# Editing a minibinder against a DUF1311 domain-containing protein

The target is a DUF1311 domain-containing protein from Sphingomonadales.

Target sequence: MPCLCRSRAPRAIAMTGAKEDDYMLLALALAASIAPLDEGYDACMEIANTSQDFVACGTKLLERRDAELNRVWKAQYNDFDAQTQAALLAEQRLWLAFRDKSCLYWNASPTFGREGQAVHFYTCRAAVIDSRIAYLNAIGSTGAE

Starting binder: MTIAQFLSMSKKEQATQLLKGAKIAYKIVRLDLKRKGEGNKELNRQKEIAEKAIADNKEIIAQ

A model of the two together, with the target as the first chain:
């Protein structure tokens, strides 16, 4: 009976031996670590009331994060010589393959429910993209030519 | 957002981010309660956790 899979929040029952404040701090820290920093997503989710609304908000979030990634990539890539460009491109292609498989576990079965598919998949992938943006920006901070 | 980004925020900024997450969690649990029954004990516990997180972080922001 999969009735315990109705929420995508971490399983609090597995942690029932811990104090209530411990569960709240852990859950909030995990939520904060994967929450997007995106005002458009925040505004969208504030008025969202259905799973379909959540999907629409998430879709726009990923479009904005992909656009920012592309902007950062072009800025970094265009400033390097041909040998460095070739190495960066090879790495980026591997990362893009990873991105396309990332977070699909939210959608792999009914285990995480509609909310996993409508909310958690999108925030998960946004975090994956943001991690890559941070990586690429770190390269640029070296003053590469 | 990374943990490093979150930890670099002020107390009020941290509470603002946690409030956003708690509001989303609240909406999700409310939808699940409507579909699965308002008497569901586990979902009501999750609702109460989200409500407390909302109240606590609103209080921090107001200070």
């Amino acid at each position: 009976m999969p009735c315990l899979c109705r929420s995508r929040a971490p399983r609090a029952i597995a942690m029932t031996g811990a104090k209530e404040d411990d569960y709240m701090l852990l859950a909030l820290a995990l939520a904060a670590s994967i929450a997007p920093l995106d005002e458009g997503y925040d505004a969208c989710m504030e008025i969202a009331n259905t799973s379909q609304d959540f999907v629409a908000c998430g879709t726009k979030l990923l479009e904005r994060r992909d656009a920012e990634l592309n902007r950062v990539w072009k800025a970094q890539y265009n400033d390097f010589d041909a040998q460095t460009q070739a190495a960066l491109l090879a790495e980026q292609r591997l990362w893009l393959a990873f991105r396309d498989k990332s977070c699909l576990y939210w959608n792999a079965s009914p285990t995480f429910g509609r909310e996993g598919q409508a909310v958690h998949f999108y925030t998960c992938r946004a975090a994956v993209i943001d991690s890559r943006i941070a990586y690429l920006n770190a390269i640029g901070s070296t003053g590469a030519e | 957002m990374t943990i490093a980004q979150f930890l670099s925020m002020s107390k009020k900024e941290q509470a603002t981010q946690l409030l956003k997450g708690a509001k989303i969690a609240y909406k999700i649990v409310r939808l699940d309660l409507k579909r699965k029954g308002e008497g569901n004990k586990e979902l009501n516990r999750q609702k109460e956790i989200a409500e407390k997180a909302i109240a606590d972080n609103k209080e921090i922001i107001a200070q």

No experiment stands behind these structures or binding outcomes; they are all predictions.

## Round 1: M1Q

With M1Q in place, the binder is predicted to bind about as well as the starting design. Met1, in the binder's N-terminal loop, lies against target Ala32 and Leu37 and shares a main-chain hydrogen bond with target Ala35. Glutamine keeps that bond and the Leu37 contact, touches target Ser33, and hydrogen-bonds to the backbone of Ala32 as the pose shifts. Exchanging some nonpolar character for a polar interaction looks like an even trade, and Met1 stays.

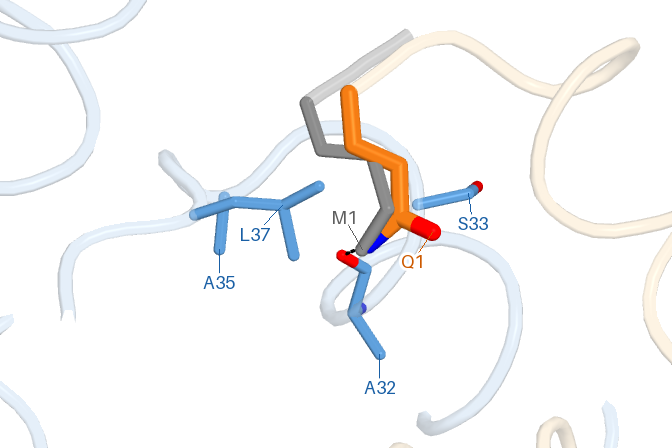
M1Q beside target Ala32, Ser33, Ala35 and Leu37, with the old side chain in gray, the new one in orange and target residues in blue. Throughout, dashed lines are the polar contacts of just the one model drawn; the text goes by what most predictions agree on, which may be fewer bonds.

## Round 2: F6L/L18Y/G21V

The thing to know about F6L/L18Y/G21V is that it strengthens the predicted interaction over that of the starting design. All three positions face an alanine-rich target helix. In binder helix 1, Phe6 touches only target Ala32, whereas leucine also reaches Ala29 and Ser33. In binder helix 2, Leu18 rests on target Leu28, and tyrosine extends that contact to Ala29 and Ala32. Binder Gly21 has no lasting partner, but valine sits against target Ala31 and Ala32.

The pose adjusts, and binder Ile49 meets target Met24. Covering more of this nonpolar helix probably helps, although no single edit can take the credit. All three are carried forward in the best design so far.

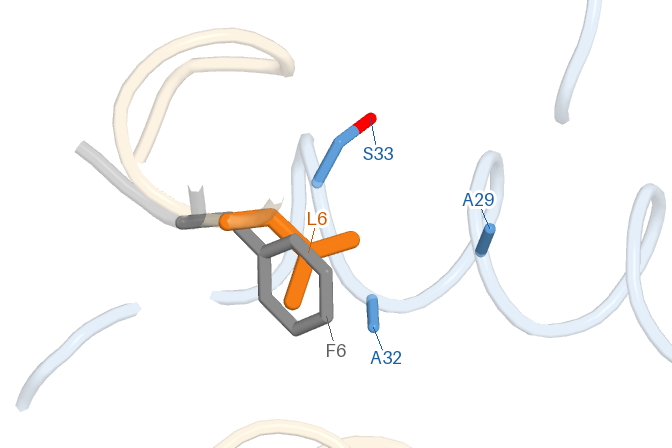
F6L with target Ala29, Ala32 and Ser33.

## Round 3: M1Y/Y18W/K23N

The M1Y/Y18W/K23N variant is predicted to bind far less strongly than the best design so far. Beforehand, binder Met1 touches target Ser33 and Leu37, binder Tyr18 covers target Leu28, Ala29 and Ala32, and binder Lys23 forms a salt bridge with target Glu46. The variant cannot be placed reliably, so its contacts are unknown. Asparagine lacks the charge for the salt bridge and the larger rings may be hard to accommodate, but these possibilities cannot be separated. None of the edits is kept.

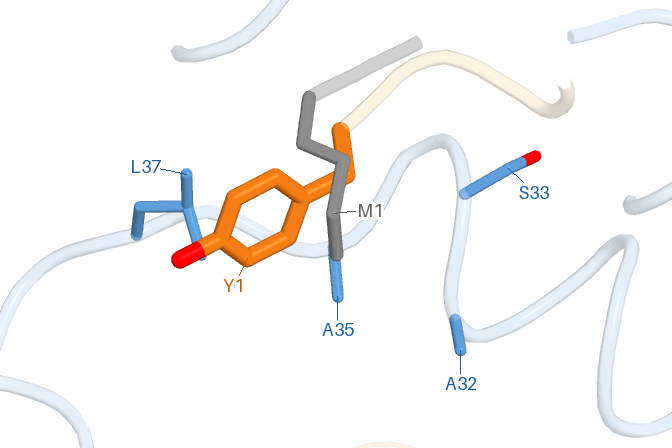
M1Y, with the variant laid onto the earlier design's pose, near target Ala32, Ser33, Ala35 and Leu37.

## Round 4: K27N

When you put K27N into the best design so far, predicted affinity falls. Lys27 reaches from binder helix 2 to hydrogen-bond with the backbone of target Met45, Glu46 and Ala48, while leaning on target Phe54. Lysine suits such a site, where a helix ends and leaves carbonyl oxygens available to an ammonium group. Asparagine is neutral and probably too short to do the same job, though the variant gives no dependable pose to inspect. Lys27 stays.

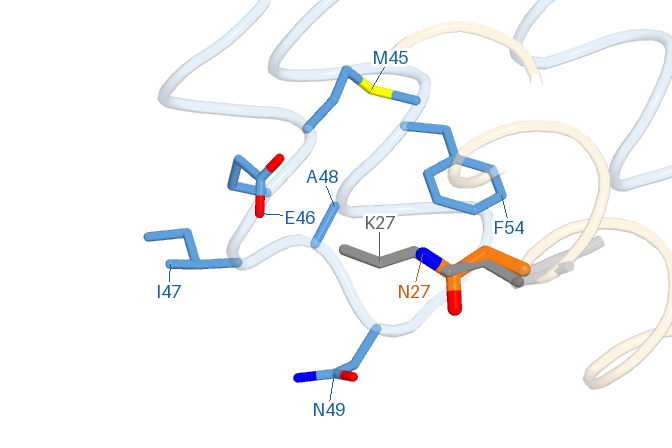
K27N with target Met45, Glu46, Ile47, Ala48, Asn49 and Phe54.

## Round 5: L43A

With L43A in place, the binder is expected to match the best design so far. Neither leucine nor alanine at this position in binder helix 3 makes a persistent contact with the target, which probably explains the tolerance. Elsewhere, binder Lys27 loses its hydrogen bond to target Met45 at no apparent cost. The edit is not carried forward.

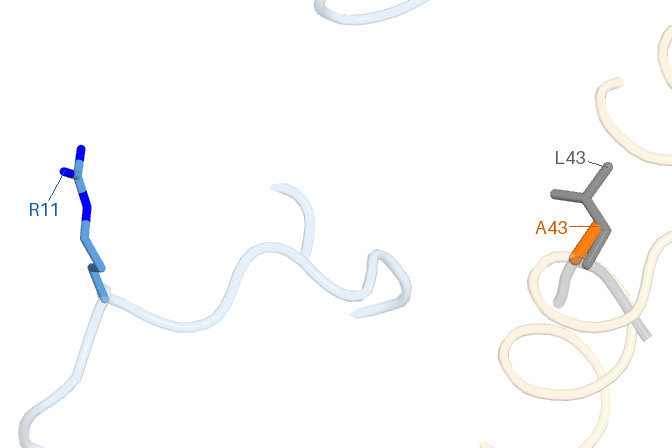
L43A with target Arg11.

## Round 6: A25Q

A25Q leaves the predicted interaction about where it is in the best design so far. Ala25 belongs to binder helix 2, which supplies much of the interface, yet it has no regular partner on the target. The longer, polar glutamine finds none either, so the extra reach seems to go unused. Ala25 is retained.

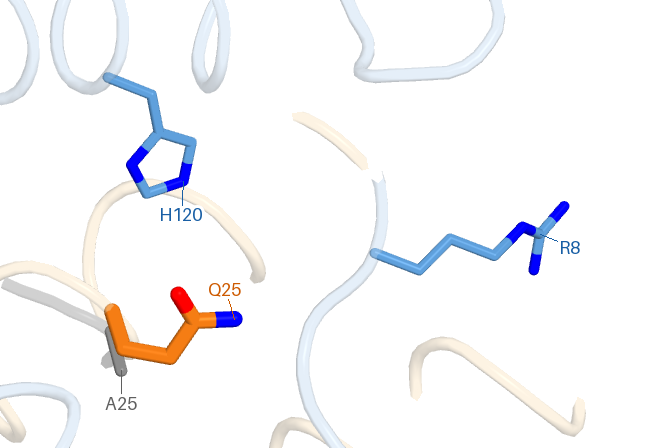
A25Q with target Arg8 and His120.

## Round 7: L6F

The L6F variant, which restores the starting residue, is predicted to bind more strongly than the best design so far. Binder Leu6 touches target Ala29, Ala32 and Ser33, and phenylalanine keeps only Ala32 and Ser33. The pose moves, however. Binder Met1 gains packing against target Ala35 and a main-chain hydrogen bond to target Asp130, and binder Thr2 meets target Ser131. Meanwhile, binder Leu31 loses target Thr50 and Glu115.

The benefit may lie in how the ring seats the binder's N-terminal region. It also suggests that the gain in round 2 comes from the other edits, despite F6L. Phe6 is carried forward.

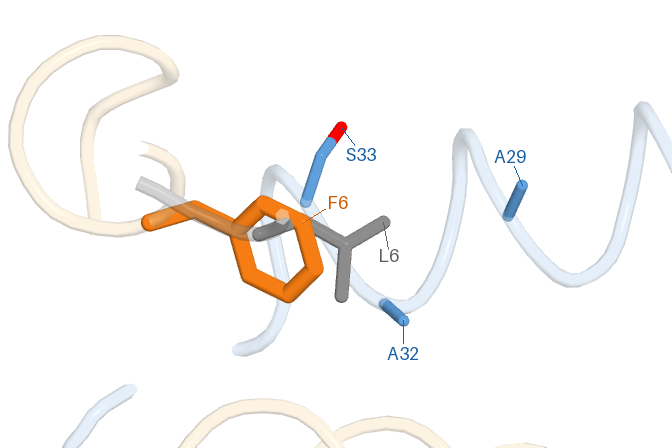
L6F with target Ala29, Ala32 and Ser33.

## Round 8: D32Q

When you put D32Q into the best design so far, predicted affinity rises sharply. Asp32, on binder helix 2, holds its negative charge close to that of target Glu115. The neutral glutamine only grazes target Phe112 and Glu115, so relief of repulsion is a likelier explanation than any grip of its own.

Its neighbours also seem to settle: binder Ile28 gains contact with target Gly116 and Val119, and binder Leu31 recovers target Thr50. Binder Thr2 lets go of target Ser131. Gln32 joins the best design so far.

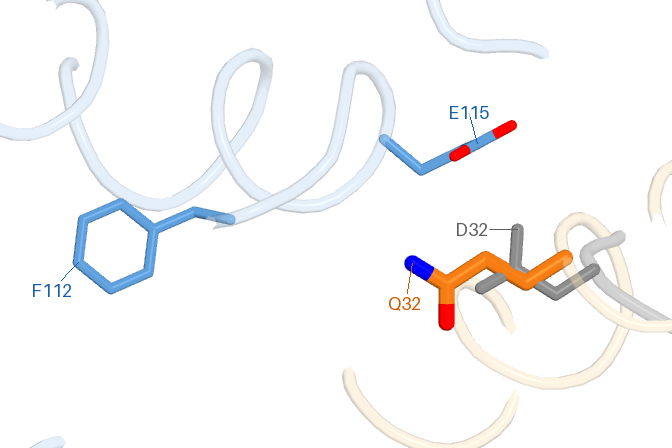
D32Q with target Phe112 and Glu115.

## Round 9: L31F

With L31F in place, the binder is predicted to bind worse than the best design so far. Leu31, on binder helix 2, nestles among target Asn49, Thr50, Phe54 and Glu115, and phenylalanine retains only Glu115. Packing is also lost between binder Ile28 and target Gly116, and between binder Arg35 and target Arg114. The rigid ring apparently fits this space poorly and disturbs the helical turns on either side. Leu31 stays.

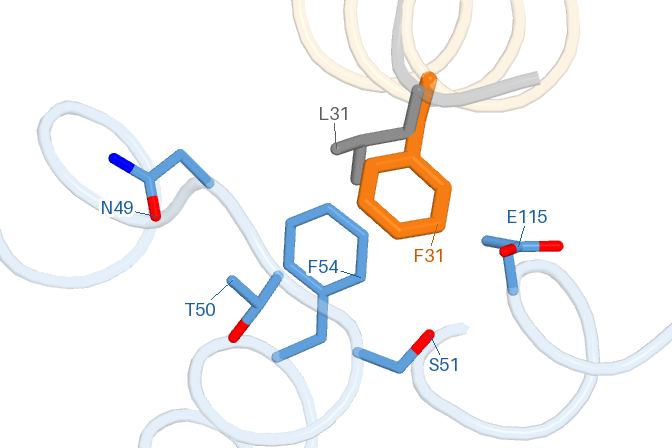
L31F with target Asn49, Thr50, Ser51, Phe54 and Glu115.

## Round 10: I49L

The point about I49L is that it leaves the modelled binding of the best design so far essentially alone. Ile49, on binder helix 3, lies against target Asp21, Met24 and Leu25, and leucine keeps all but Leu25. A nonpolar side chain of this size seems to serve with either branching pattern. With nothing gained, Ile49 remains.

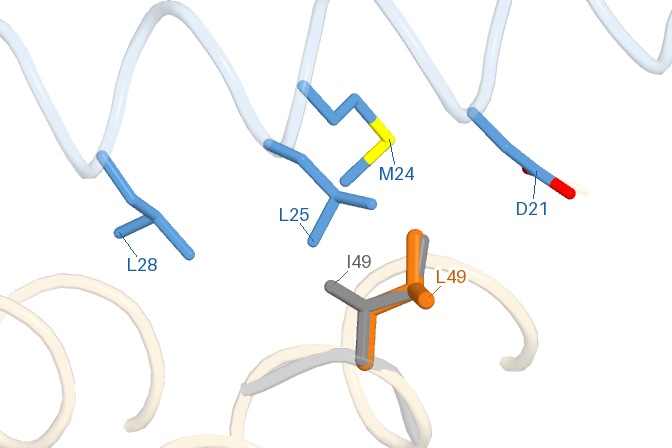
I49L with target Asp21, Met24, Leu25 and Leu28.

## Round 11: A22P

The A22P variant is computed to bind much less strongly than the best design so far. Binder Ala22 only brushes target Leu28, and proline makes no sustained contact, so little is lost locally. The position is within binder helix 2, though, where proline removes a backbone hydrogen-bond donor and may introduce a kink.

The pose changes, with binder Lys23 gaining a salt bridge to target Glu46 and binder Lys27 packing against the same residue. Binder Met1 loses its packing with target Ile34 and Ala35, along with its main-chain bond to Ala35. A distorted helix could explain such distant effects. The edit is dropped.

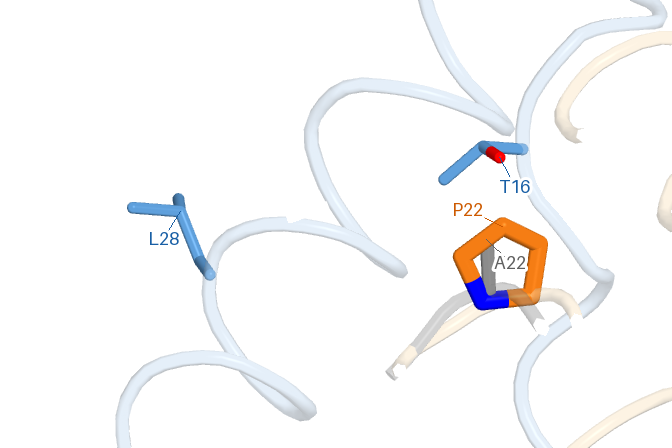
A22P with target Thr16 and Leu28.

## Round 12: M1K

Put M1K into the best design so far, and predicted affinity rises. At this stage binder Met1 touches target Ser33, Ile34, Ala35 and Leu37, and its main chain bonds to target Ala35 and Asp130. Lysine keeps the Asp130 bond and all the packing except that with Ala35, and it now hydrogen-bonds to the backbone of target Ala32 and Ala35.

Its long aliphatic stem may stand in for methionine while its tip engages carbonyl oxygens. Glutamine also bonds to target Ala32 in round 1 without a predicted gain, so lysine's charge or reach may matter, although the surrounding design has changed too. Lys1 is carried forward.

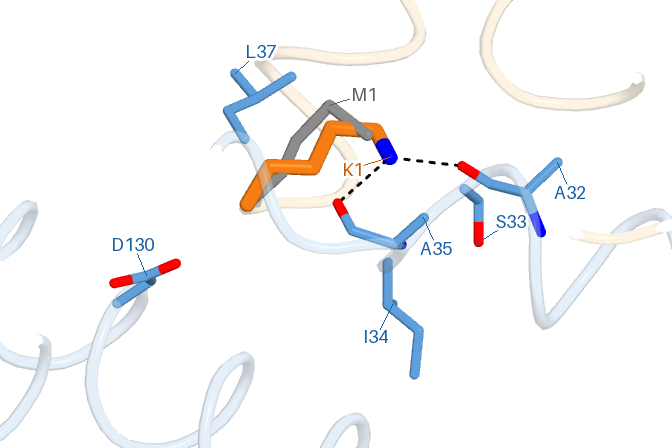
M1K with target Ala32, Ser33, Ile34, Ala35, Leu37 and Asp130.

## Round 13: Y18L/K27V/R45H

With Y18L/K27V/R45H in place, the binder is predicted to bind far worse than the best design so far. Before the edits, binder Tyr18 covers target Ala29 and Ala32, binder Lys27 holds the target backbone at Met45, Glu46 and Ala48, and Arg45 in binder helix 3 forms a salt bridge with target Glu20. No trustworthy pose emerges afterwards. Valine cannot make lysine's side-chain hydrogen bonds, which makes K27V a natural suspect after round 4, but a mostly neutral histidine would probably give up the salt bridge too. The set is discarded.

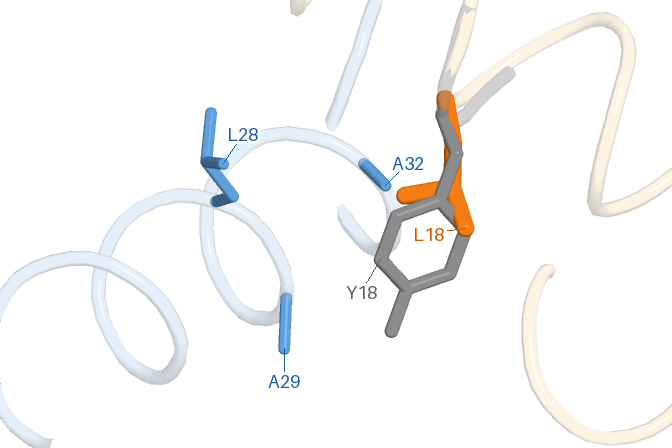
Y18L, with the variant laid onto the earlier design's pose, near target Leu28, Ala29 and Ala32.

## Round 14: Y18L

Taken alone, Y18L leaves the predicted interaction about level with the best design so far. Leucine keeps the tyrosine's contact with target Ala32 and gives up Ala29. Binder Val21 picks up target Leu28, while binder Gln17 loses target Ala32. The ring therefore seems dispensable, which points to K27V, R45H or the combination as the trouble in round 13. Together with round 7, it also makes G21V the likeliest contributor in round 2, though that edit is not isolated. Tyr18 stays.

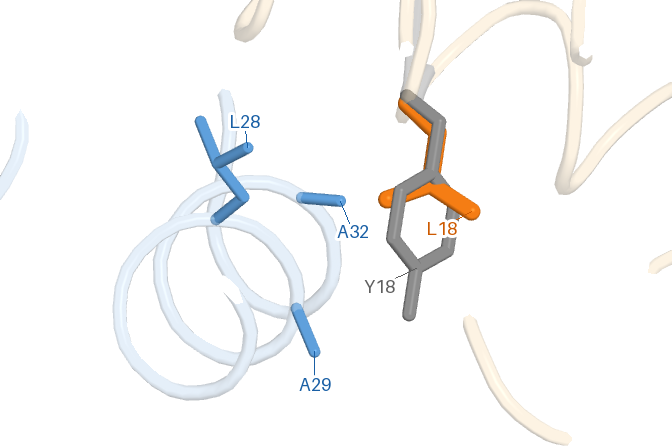
Y18L with target Leu28, Ala29 and Ala32.

## Round 15: K1W/Q17V/I28N

The K1W/Q17V/I28N variant is expected to bind far more weakly than the best design so far. In that design, binder Lys1 bonds to the target backbone at Ala32 and Ala35. On binder helix 2, Gln17 touches target Ala32 and Ile28 lies over target Glu115, Gly116 and Val119. The variant's placement is too uncertain to read new contacts. Tryptophan removes the charged tip, valine is less comfortable in a helix, and asparagine puts a polar group at a packing position, so any of them could contribute. None is kept.

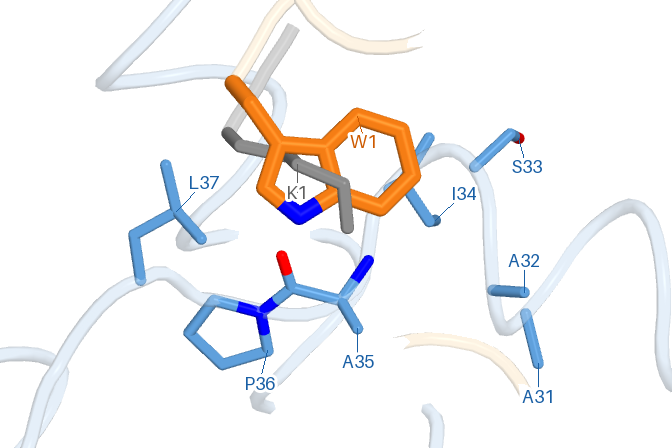
K1W, with the variant laid onto the earlier design's pose, beside the target stretch from Ala31 to Leu37.

## Round 16: Q17I/V21L/R35K

When you put Q17I/V21L/R35K into the best design so far, predicted affinity falls steeply. All three edits lie in binder helix 2. Isoleucine at 17 adds target Leu37 to the existing Ala32 contact, and leucine at 21 adds target Leu28 and Ala35 to Ala31 and Ala32. Lysine at 35 keeps the arginine's salt bridge with target Glu115 but no longer lies against the like-charged target Arg114.

Elsewhere, binder Lys1 trades packing with target Ser33 and Ile34 for a hydrogen bond to Ser33 and contact with Ala35. The contacts do not explain so large a drop, and crowding against the target helix is only a guess. The edits are not adopted.

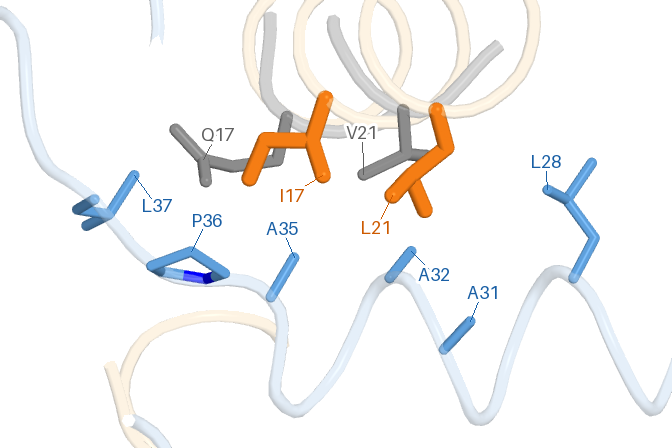
V21L and Q17I with target Leu28, Ala31, Ala32, Ala35, Pro36 and Leu37.

## The final design

The best design overall carries M1K/L18Y/G21V/D32Q. It is predicted to bind far better than the starting binder, with a well-defined modelled interface.

Final binder: KTIAQFLSMSKKEQATQYLKVAKIAYKIVRLQLKRKGEGNKELNRQKEIAEKAIADNKEIIAQ

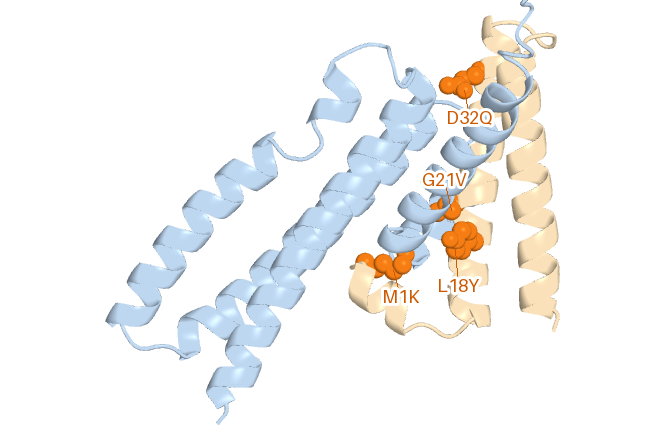
The whole final complex, with the target in pale blue, the binder in pale orange and the side chains that differ from the start as orange spheres.

## What this target wants from a binder

The predictions favor an interface carried by binder helix 2, supported by the N-terminal region and helix 3. Lysine is preferred at binder positions 1 and 27, where a long stem can pack while the charged tip reaches target backbone near the ends of helices.

The target's nonpolar stretch from Ala29 to Ala32 is covered by binder positions 6, 18 and 21. Phenylalanine is favored over leucine at 6, tyrosine and leucine serve about equally at 18, and the best designs have a compact valine at 21. Farther along, binder Ile24 and Ile28 supply aliphatic packing against target Val119, and leucine suits binder position 31, beside target Phe54, better than phenylalanine does.

Near target Glu115, the predictions strongly favor neutral glutamine over aspartate at binder position 32. The best design also retains salt bridges from binder Lys20, Lys23, Arg35 and Arg45 to target Asp42, Glu46, Glu115 and Glu20 respectively, though none is tested alone. Binder positions 25, 43 and 49 tolerate the substitutions tried.

The predictions argue against an acid beside target Glu115, a proline within binder helix 2 and a short replacement for binder Lys27. They also counsel caution with added bulk, since a side chain can touch more of the target while the design's predicted binding gets worse.